# Substitutions in a nanobody directed at a PIN domain protein

The nanobody covers a surface of helices and connecting loops on a PIN domain protein from the Terrabacteria group, where hydrophobic side chains lie beside polar and charged ones. All structures and binding outcomes here are computed predictions, not measurements.

Target sequence: MFVLDASALLAFLQEEPGCQRVEQTLGQGVVSAANWSEVIQKLISRGADVSLATNLLFSYGLKVREVSESDAVAAAQMWQPGTSLSLGDRLCLALGKRLNATVLTADKAWGEGNGIEQIR

Starting nanobody: QWQLVESGGGLVQAGGSLRLSCTASGFTYRIRLMGWYRQTAGNEREWVALILSSGSTNYADSVKGRFTISRDNAKNTVYLQMNSLKPEDTAVYYCTAVVIRRGGTWSQYWGQGTPVTVSS

Residues are numbered sequentially along each chain, not by an antibody scheme. Each round is compared with the parent sequence, the best design up to that point.

## Round 1: Arg32Pro + Leu33Arg + Gly103Ala

The prediction for Arg32Pro + Leu33Arg + Gly103Ala is a large loss in affinity. In the parent sequence, Arg32 of CDR1 hydrogen-bonds to the backbone of target Phe12 and Leu13, which proline cannot do. Leu33Arg also puts a charge near target Leu52 and Leu56. The variant has no reliable modelled position, and the individual effects cannot be separated.

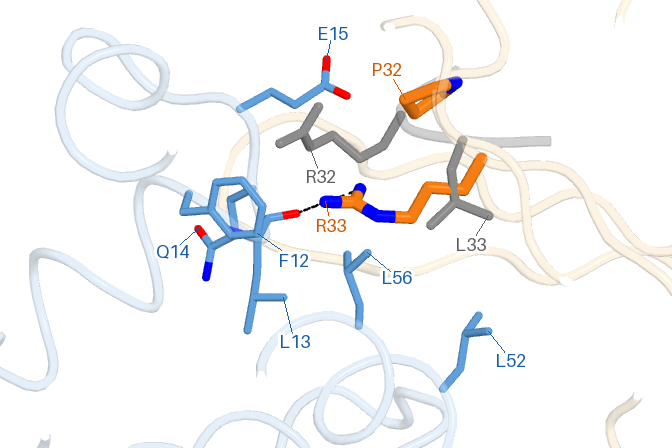
Leu33Arg and Arg32Pro near target Phe12, Leu13, Leu52 and Leu56, with old side chains gray, new ones orange and target residues blue. The close-ups each come from a single predicted structure, whose polar contacts are dashed; a bond that most other predictions lack is treated as absent in the text.

## Round 2: Gly104Tyr

In the Gly104Tyr variant, predicted binding is weaker than in the parent sequence. Gly104 of CDR3 hydrogen-bonds through its backbone to target Gln14, whereas tyrosine rests against that residue. Binder Leu52 also loses target Leu56, and new packing on target Leu52 apparently does not compensate.

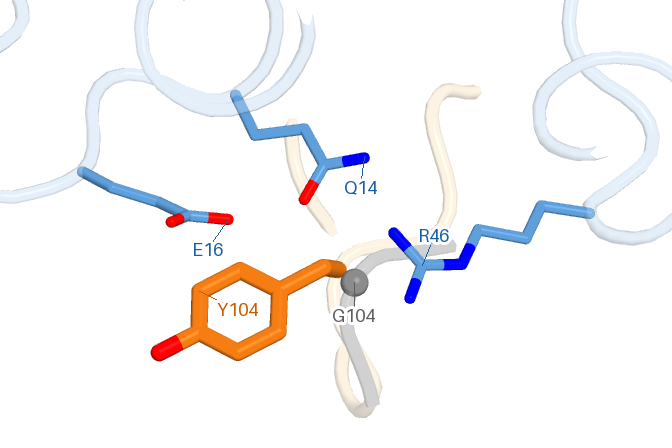
Gly104Tyr beside target Gln14, Glu16 and Arg46.

## Round 3: Asn58Thr + Gly103Lys + Gly104Arg

When Asn58Thr + Gly103Lys + Gly104Arg is applied, binding is expected to strengthen. Thr58 of CDR2 keeps the hydrogen bond to target Ser59 and adds packing against Ser59 and Tyr60. Binder Arg104 retains the backbone bond to target Gln14 and forms a salt bridge with Glu16, despite lying against the like-charged Arg46. Binder position 103 remains peripheral, so the gain plausibly comes from 58, 104 or both. This variant becomes the parent sequence.

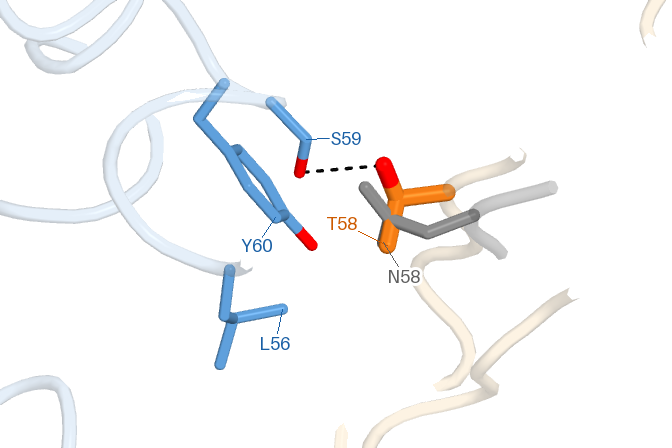
Asn58Thr beside target Leu56, Ser59 and Tyr60.

## Round 4: Arg104Gln + Trp106Val + Gln108Tyr

Arg104Gln + Trp106Val + Gln108Tyr is computed to be strongly unfavorable. Glutamine cannot keep the salt bridge to target Glu16, and valine is probably too small to replace Trp106 of CDR3 across target Leu13, Ala48, Leu52 and Ala53. No dependable complex emerges to confirm either explanation.

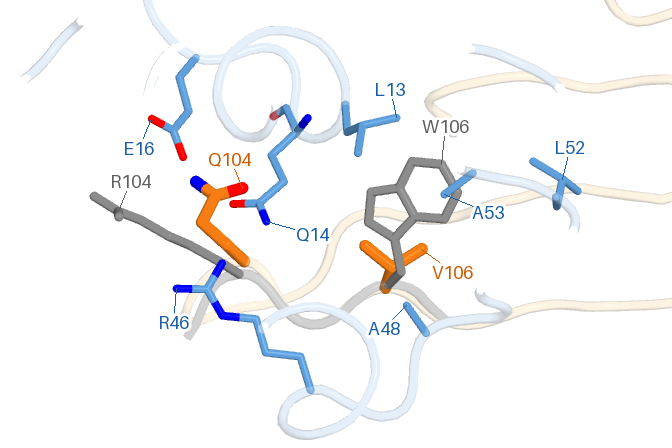
Trp106Val and Arg104Gln near target Leu13, Glu16, Arg46 and Ala48.

## Round 5: Leu52His + Thr57Leu + Val98Leu

For Leu52His + Thr57Leu + Val98Leu, the forecast is a steep drop in affinity. Binder Leu52 in CDR2 sits against target Phe12 and Leu56, while the other replaced residues only graze the target. A polar histidine may suit this hydrophobic patch poorly, though the variant cannot be placed with confidence.

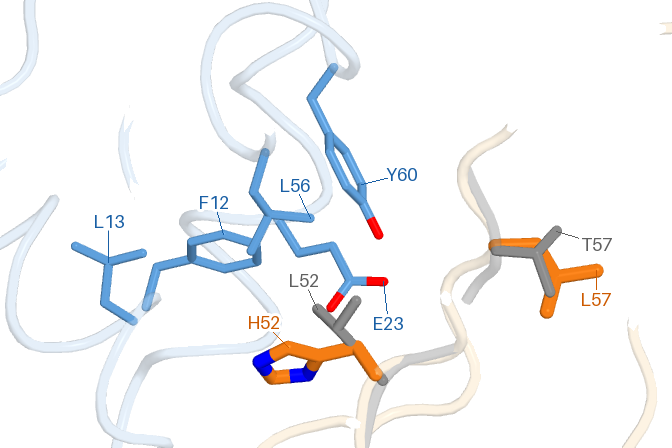
Leu52His and Thr57Leu, laid onto the earlier design's pose, near target Phe12, Leu56 and Tyr60.

## Round 6: Thr58Leu

The Thr58Leu variant is modelled to bind more weakly than the parent sequence. Leucine adds packing against target Leu56 but gives up the hydrogen bond to Ser59. Either the missing hydroxyl or the extra bulk could be responsible.

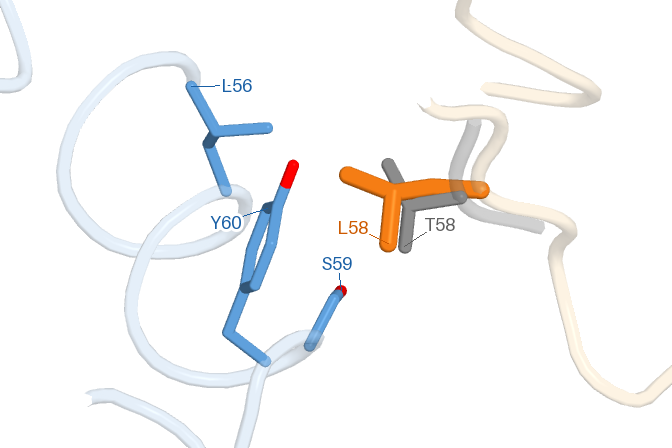
Thr58Leu beside target Leu56, Ser59 and Tyr60.

## Round 7: Leu52Tyr + Arg104Lys

With Leu52Tyr + Arg104Lys, binding is expected to weaken. The nanobody shifts, and its Tyr52 meets target Asn55, Leu56 and Ser59 without the former Phe12 contact. Binder Lys104 lacks the salt bridge to target Glu16, and binder Arg30 switches from target Glu15 to Glu23. The larger ring may force this rearrangement.

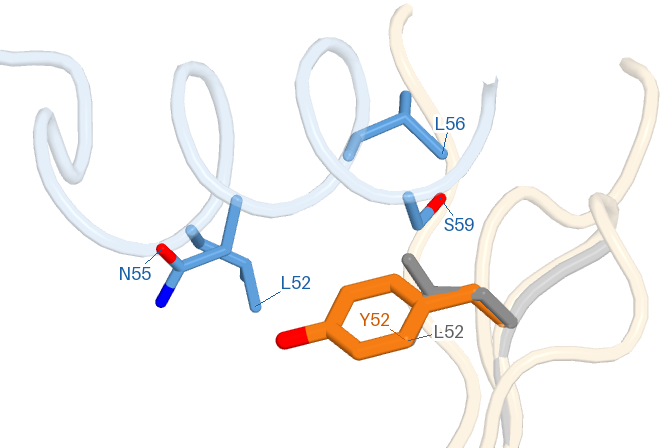
Leu52Tyr near target Asn55, Leu56 and Ser59, with the old binder laid onto the new pose.

## Round 8: Ser54His

Ser54His has no appreciable predicted effect. Ser54 of CDR2 hydrogen-bonds to target Glu23, whereas histidine only brushes Gln20, and binder Ser56 loses its bond to target Tyr60. The contacts do not explain why these losses are tolerated. The parent sequence keeps serine.

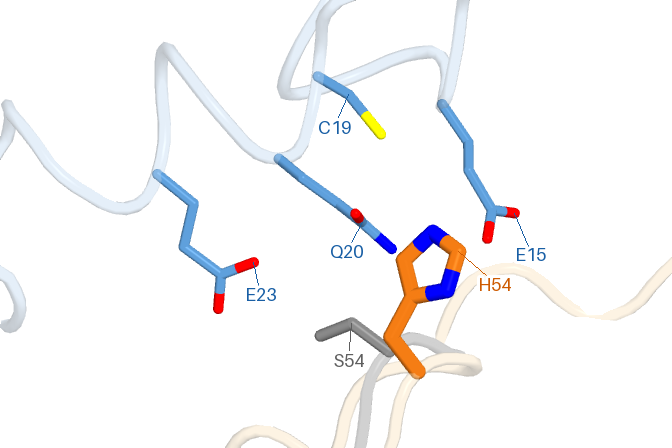
Ser54His near target Glu15, Gln20 and Glu23.

## Round 9: Arg30Leu + Thr58Val + Thr105Ile

The prediction for Arg30Leu + Thr58Val + Thr105Ile is a gain in affinity. Binder Val58 lies against target Leu56, Ser59 and Tyr60, and Ile105 of CDR3 meets target Arg46 more fully than threonine does. Binder Trp106 gains a hydrogen bond to target Gln14 as Arg104 loses its own. These gains apparently outweigh the lost salt bridge to target Glu15 and hydrogen bond to Ser59. Valine also lacks a hydroxyl, which suggests that bulk is leucine's drawback at 58. All three substitutions are carried forward.

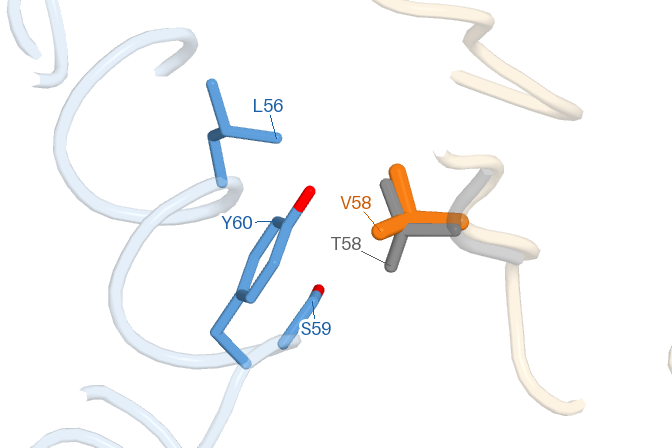
Thr58Val beside target Leu56, Ser59 and Tyr60.

## Round 10: Arg32His

In the Arg32His variant, computed binding is far weaker than in the parent sequence. Histidine still touches target Glu15 but makes no hydrogen bonds to the backbone of Phe12 and Leu13. Arginine's long reach and donor-rich tip appear necessary to engage those backbone oxygens.

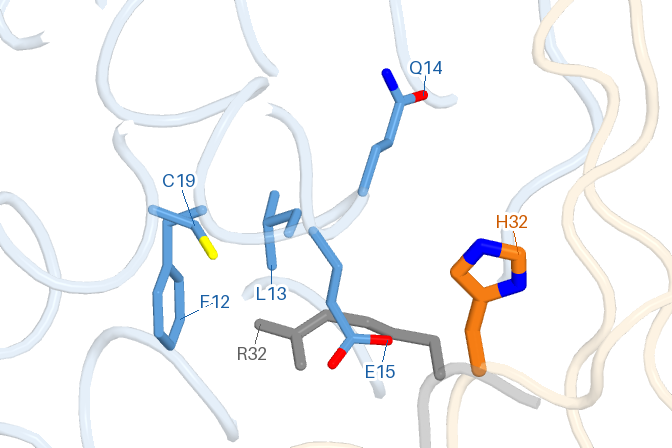
Arg32His beside target Phe12, Leu13 and Glu15.

## Round 11: Val58Tyr + Ile100Thr

When Val58Tyr + Ile100Thr is applied, binding is expected to weaken sharply. Tyrosine may crowd the space beside target Leu56, Ser59 and Tyr60, and threonine offers less nonpolar surface where Ile100 of CDR3 meets target Gln14. The variant's placement is too uncertain to distinguish these causes.

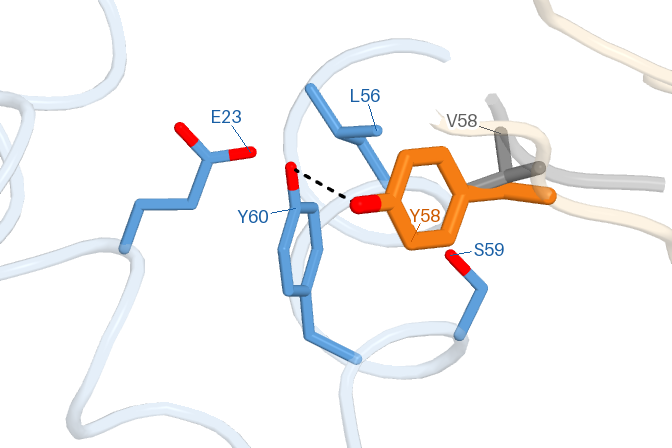
Val58Tyr near target Glu23, Leu56, Ser59 and Tyr60.

## Round 12: Arg32Thr + Ile100Leu + Arg104Lys

Arg32Thr + Ile100Leu + Arg104Lys is predicted to be highly unfavorable, and no convincing binding mode appears. Threonine is probably too short to reach the backbone of target Phe12 and Leu13, consistent with Arg32His. The more conservative CDR3 substitutions may add to the loss.

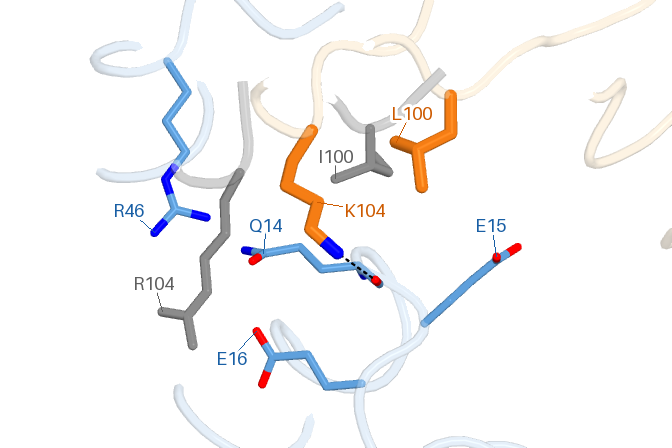
Arg104Lys and Ile100Leu near target Gln14, Glu16 and Arg46.

## Round 13: Leu30Arg + Val58Ala

For Leu30Arg + Val58Ala, the forecast is higher affinity. Arg30 of CDR1 restores the salt bridge to target Glu15. Binder Ala58 makes only glancing contact, but binder Leu33 and Leu50 now rest on target Leu52, perhaps because a smaller residue lets this face settle closer. Both substitutions enter the parent sequence, their separate contributions unresolved.

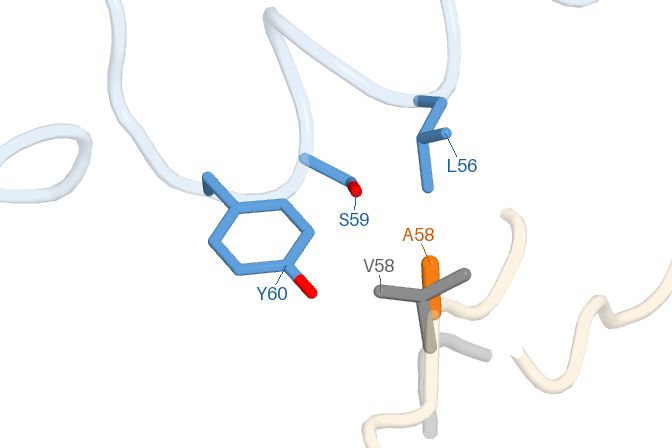
Val58Ala beside target Leu56, Ser59 and Tyr60.

## Round 14: Leu50Tyr

The Leu50Tyr variant is modelled to bind more strongly than the parent sequence. Either side chain at this CDR2 position contacts target Leu52 and Leu56, while framework Tyr37 now loses target Leu52. The broader ring may cover these leucines better, though the contacts alone do not account for the gain. Tyr50 is retained.

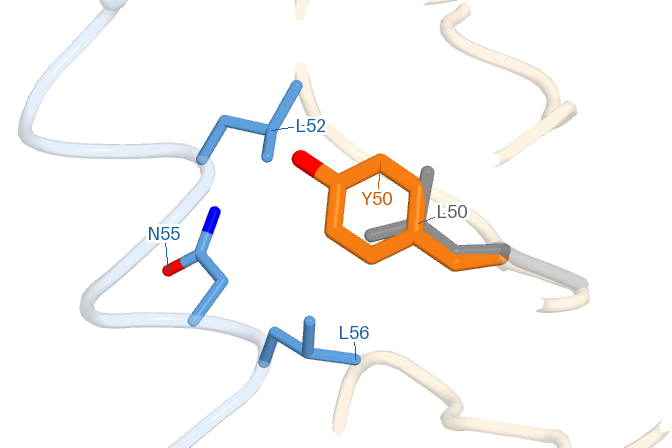
Leu50Tyr beside target Leu52, Asn55 and Leu56.

## Round 15: Ser53Arg + Trp106Tyr + Gln108Tyr

With Ser53Arg + Trp106Tyr + Gln108Tyr, binding is expected to weaken greatly. Binder Arg53 replaces a hydrogen bond to target Glu15 with a salt bridge, and binder Tyr108 bonds to target Asp49. However, tyrosine at 106 lacks tryptophan's contacts with target Gln14, Leu43, Arg46 and Ala48, a loss that plausibly outweighs the additions.

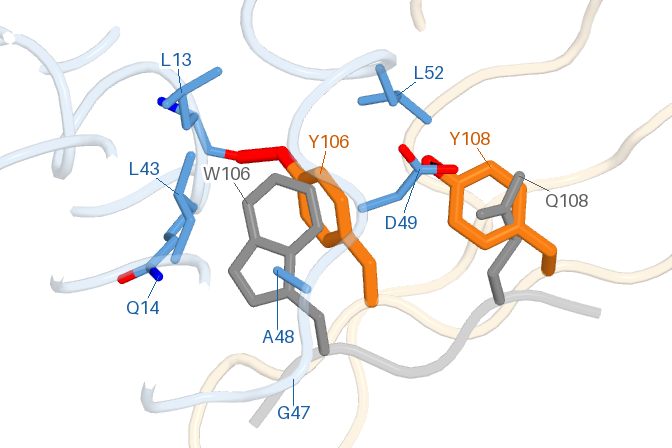
Trp106Tyr and Gln108Tyr near target Leu13, Leu43, Asp49 and Leu52.

## Round 16: Ser56Pro + Arg104Asp + Trp106Tyr

Ser56Pro + Arg104Asp + Trp106Tyr is computed to be very unfavorable and yields no reliable complex. Proline removes the CDR2 hydroxyl that bonds to target Glu23, aspartate brings a negative charge toward target Glu16, and the tryptophan ring is again missing. Any of these could contribute.

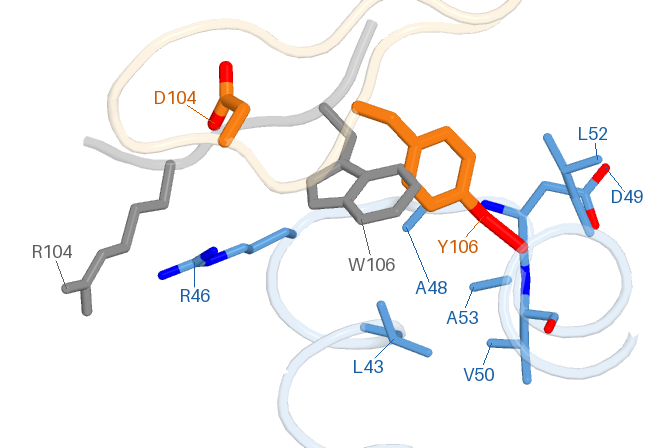
Trp106Tyr and Arg104Asp near target Leu43, Arg46, Ala48 and Leu52.

## Round 17: Tyr50Leu + Ser54Thr + Arg104Gly

The prediction for Tyr50Leu + Ser54Thr + Arg104Gly is a large loss in affinity. Tyr50Leu reverses a favorable substitution, and binder Thr54 misses the hydrogen bond to target Glu23. Glycine at 104 forfeits the salt bridge to target Glu16 and the packing on Gln14 and Arg46. Since position 54 tolerates histidine, 50 and 104 are the likelier causes.

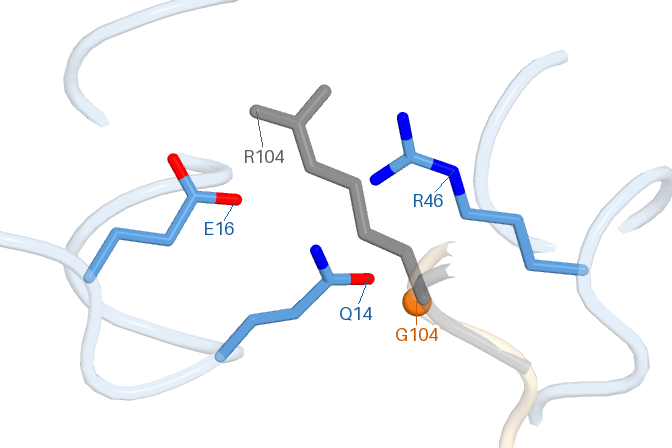
Arg104Gly beside target Gln14, Glu16 and Arg46.

## Round 18: Arg30Gly + Arg104Gly + Ile105Glu

In the Arg30Gly + Arg104Gly + Ile105Glu variant, predicted binding is much weaker than in the parent sequence. The salt bridges to target Glu15 and Glu16 disappear, although binder Gly104 regains its backbone bond to target Gln14. Binder Glu105 scarcely reaches target Arg46 despite their opposite charges. Leaving the acidic loop without these partners probably explains much of the loss.

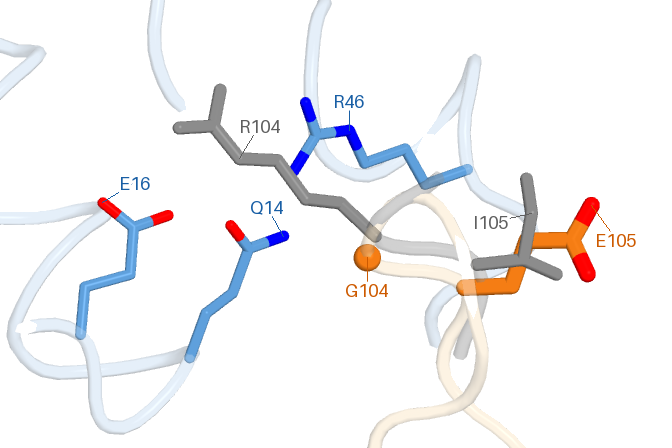
Arg104Gly and Ile105Glu beside target Gln14, Glu16 and Arg46.

## Round 19: Trp106Met

When Trp106Met is applied, binding is expected to weaken markedly. Methionine touches target Leu13 and Ala53 but loses the contacts with Gln14, Leu43, Arg46 and Ala48. Binder Arg32 also loses its bond to the target Leu13 backbone. Hydrophobicity alone seems insufficient at a site that suits a broad ring bearing a hydrogen-bond donor.

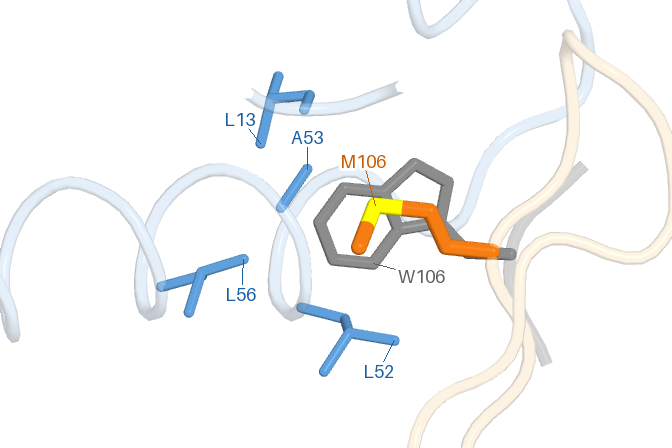
Trp106Met near target Leu13, Leu52, Ala53 and Leu56, with the old binder laid onto the new pose.

## Leu50Tyr + Asn58Ala + Gly103Lys + Gly104Arg + Thr105Ile

The best design overall comes from round 14 and differs from the start by these five substitutions. Its predicted binding is far better than that of the starting nanobody, and its interface is modelled with confidence.

Final sequence: QWQLVESGGGLVQAGGSLRLSCTASGFTYRIRLMGWYRQTAGNEREWVAYILSSGSTAYADSVKGRFTISRDNAKNTVYLQMNSLKPEDTAVYYCTAVVIRRKRIWSQYWGQGTPVTVSS

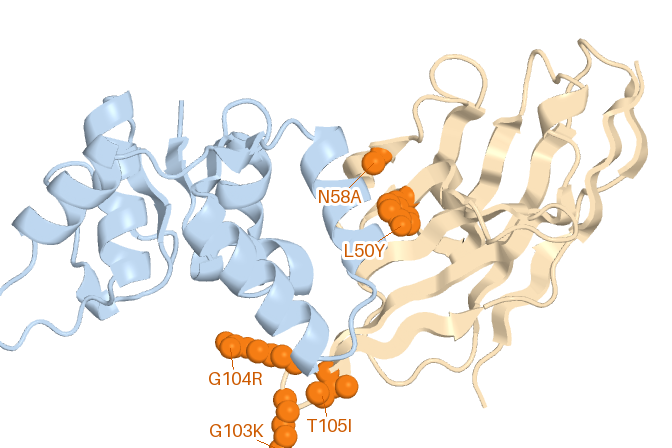
The whole final complex, with the target pale blue, the binder pale orange and side chains that differ from the start as orange spheres.

## What the predictions favor

The clearest preferences are for binder Arg32, which reaches the backbone of target Phe12 and Leu13, and binder Trp106, which spans target Leu13, Gln14, Leu43 and Ala48. A single substitution at either causes a large predicted loss. The predictions also favor arginines at binder 30 and 104, opposite target Glu15 and Glu16, although that evidence comes from combined substitutions.

Over the hydrophobic patch of target Phe12, Leu52, Leu56 and Tyr60, the favored binder has tyrosine at 50, leucine at 52 and a small residue at 58. Its serines at 53, 54 and 56 bond to target Glu15 or Glu23, and its isoleucines at 100 and 105 rest on target Gln14 and Arg46, but none of these is shown to be essential.

The predictions argue against shortening binder Arg32, replacing Trp106, adding bulk at 52 or 58, or removing the positive charges that face the target's acidic loop.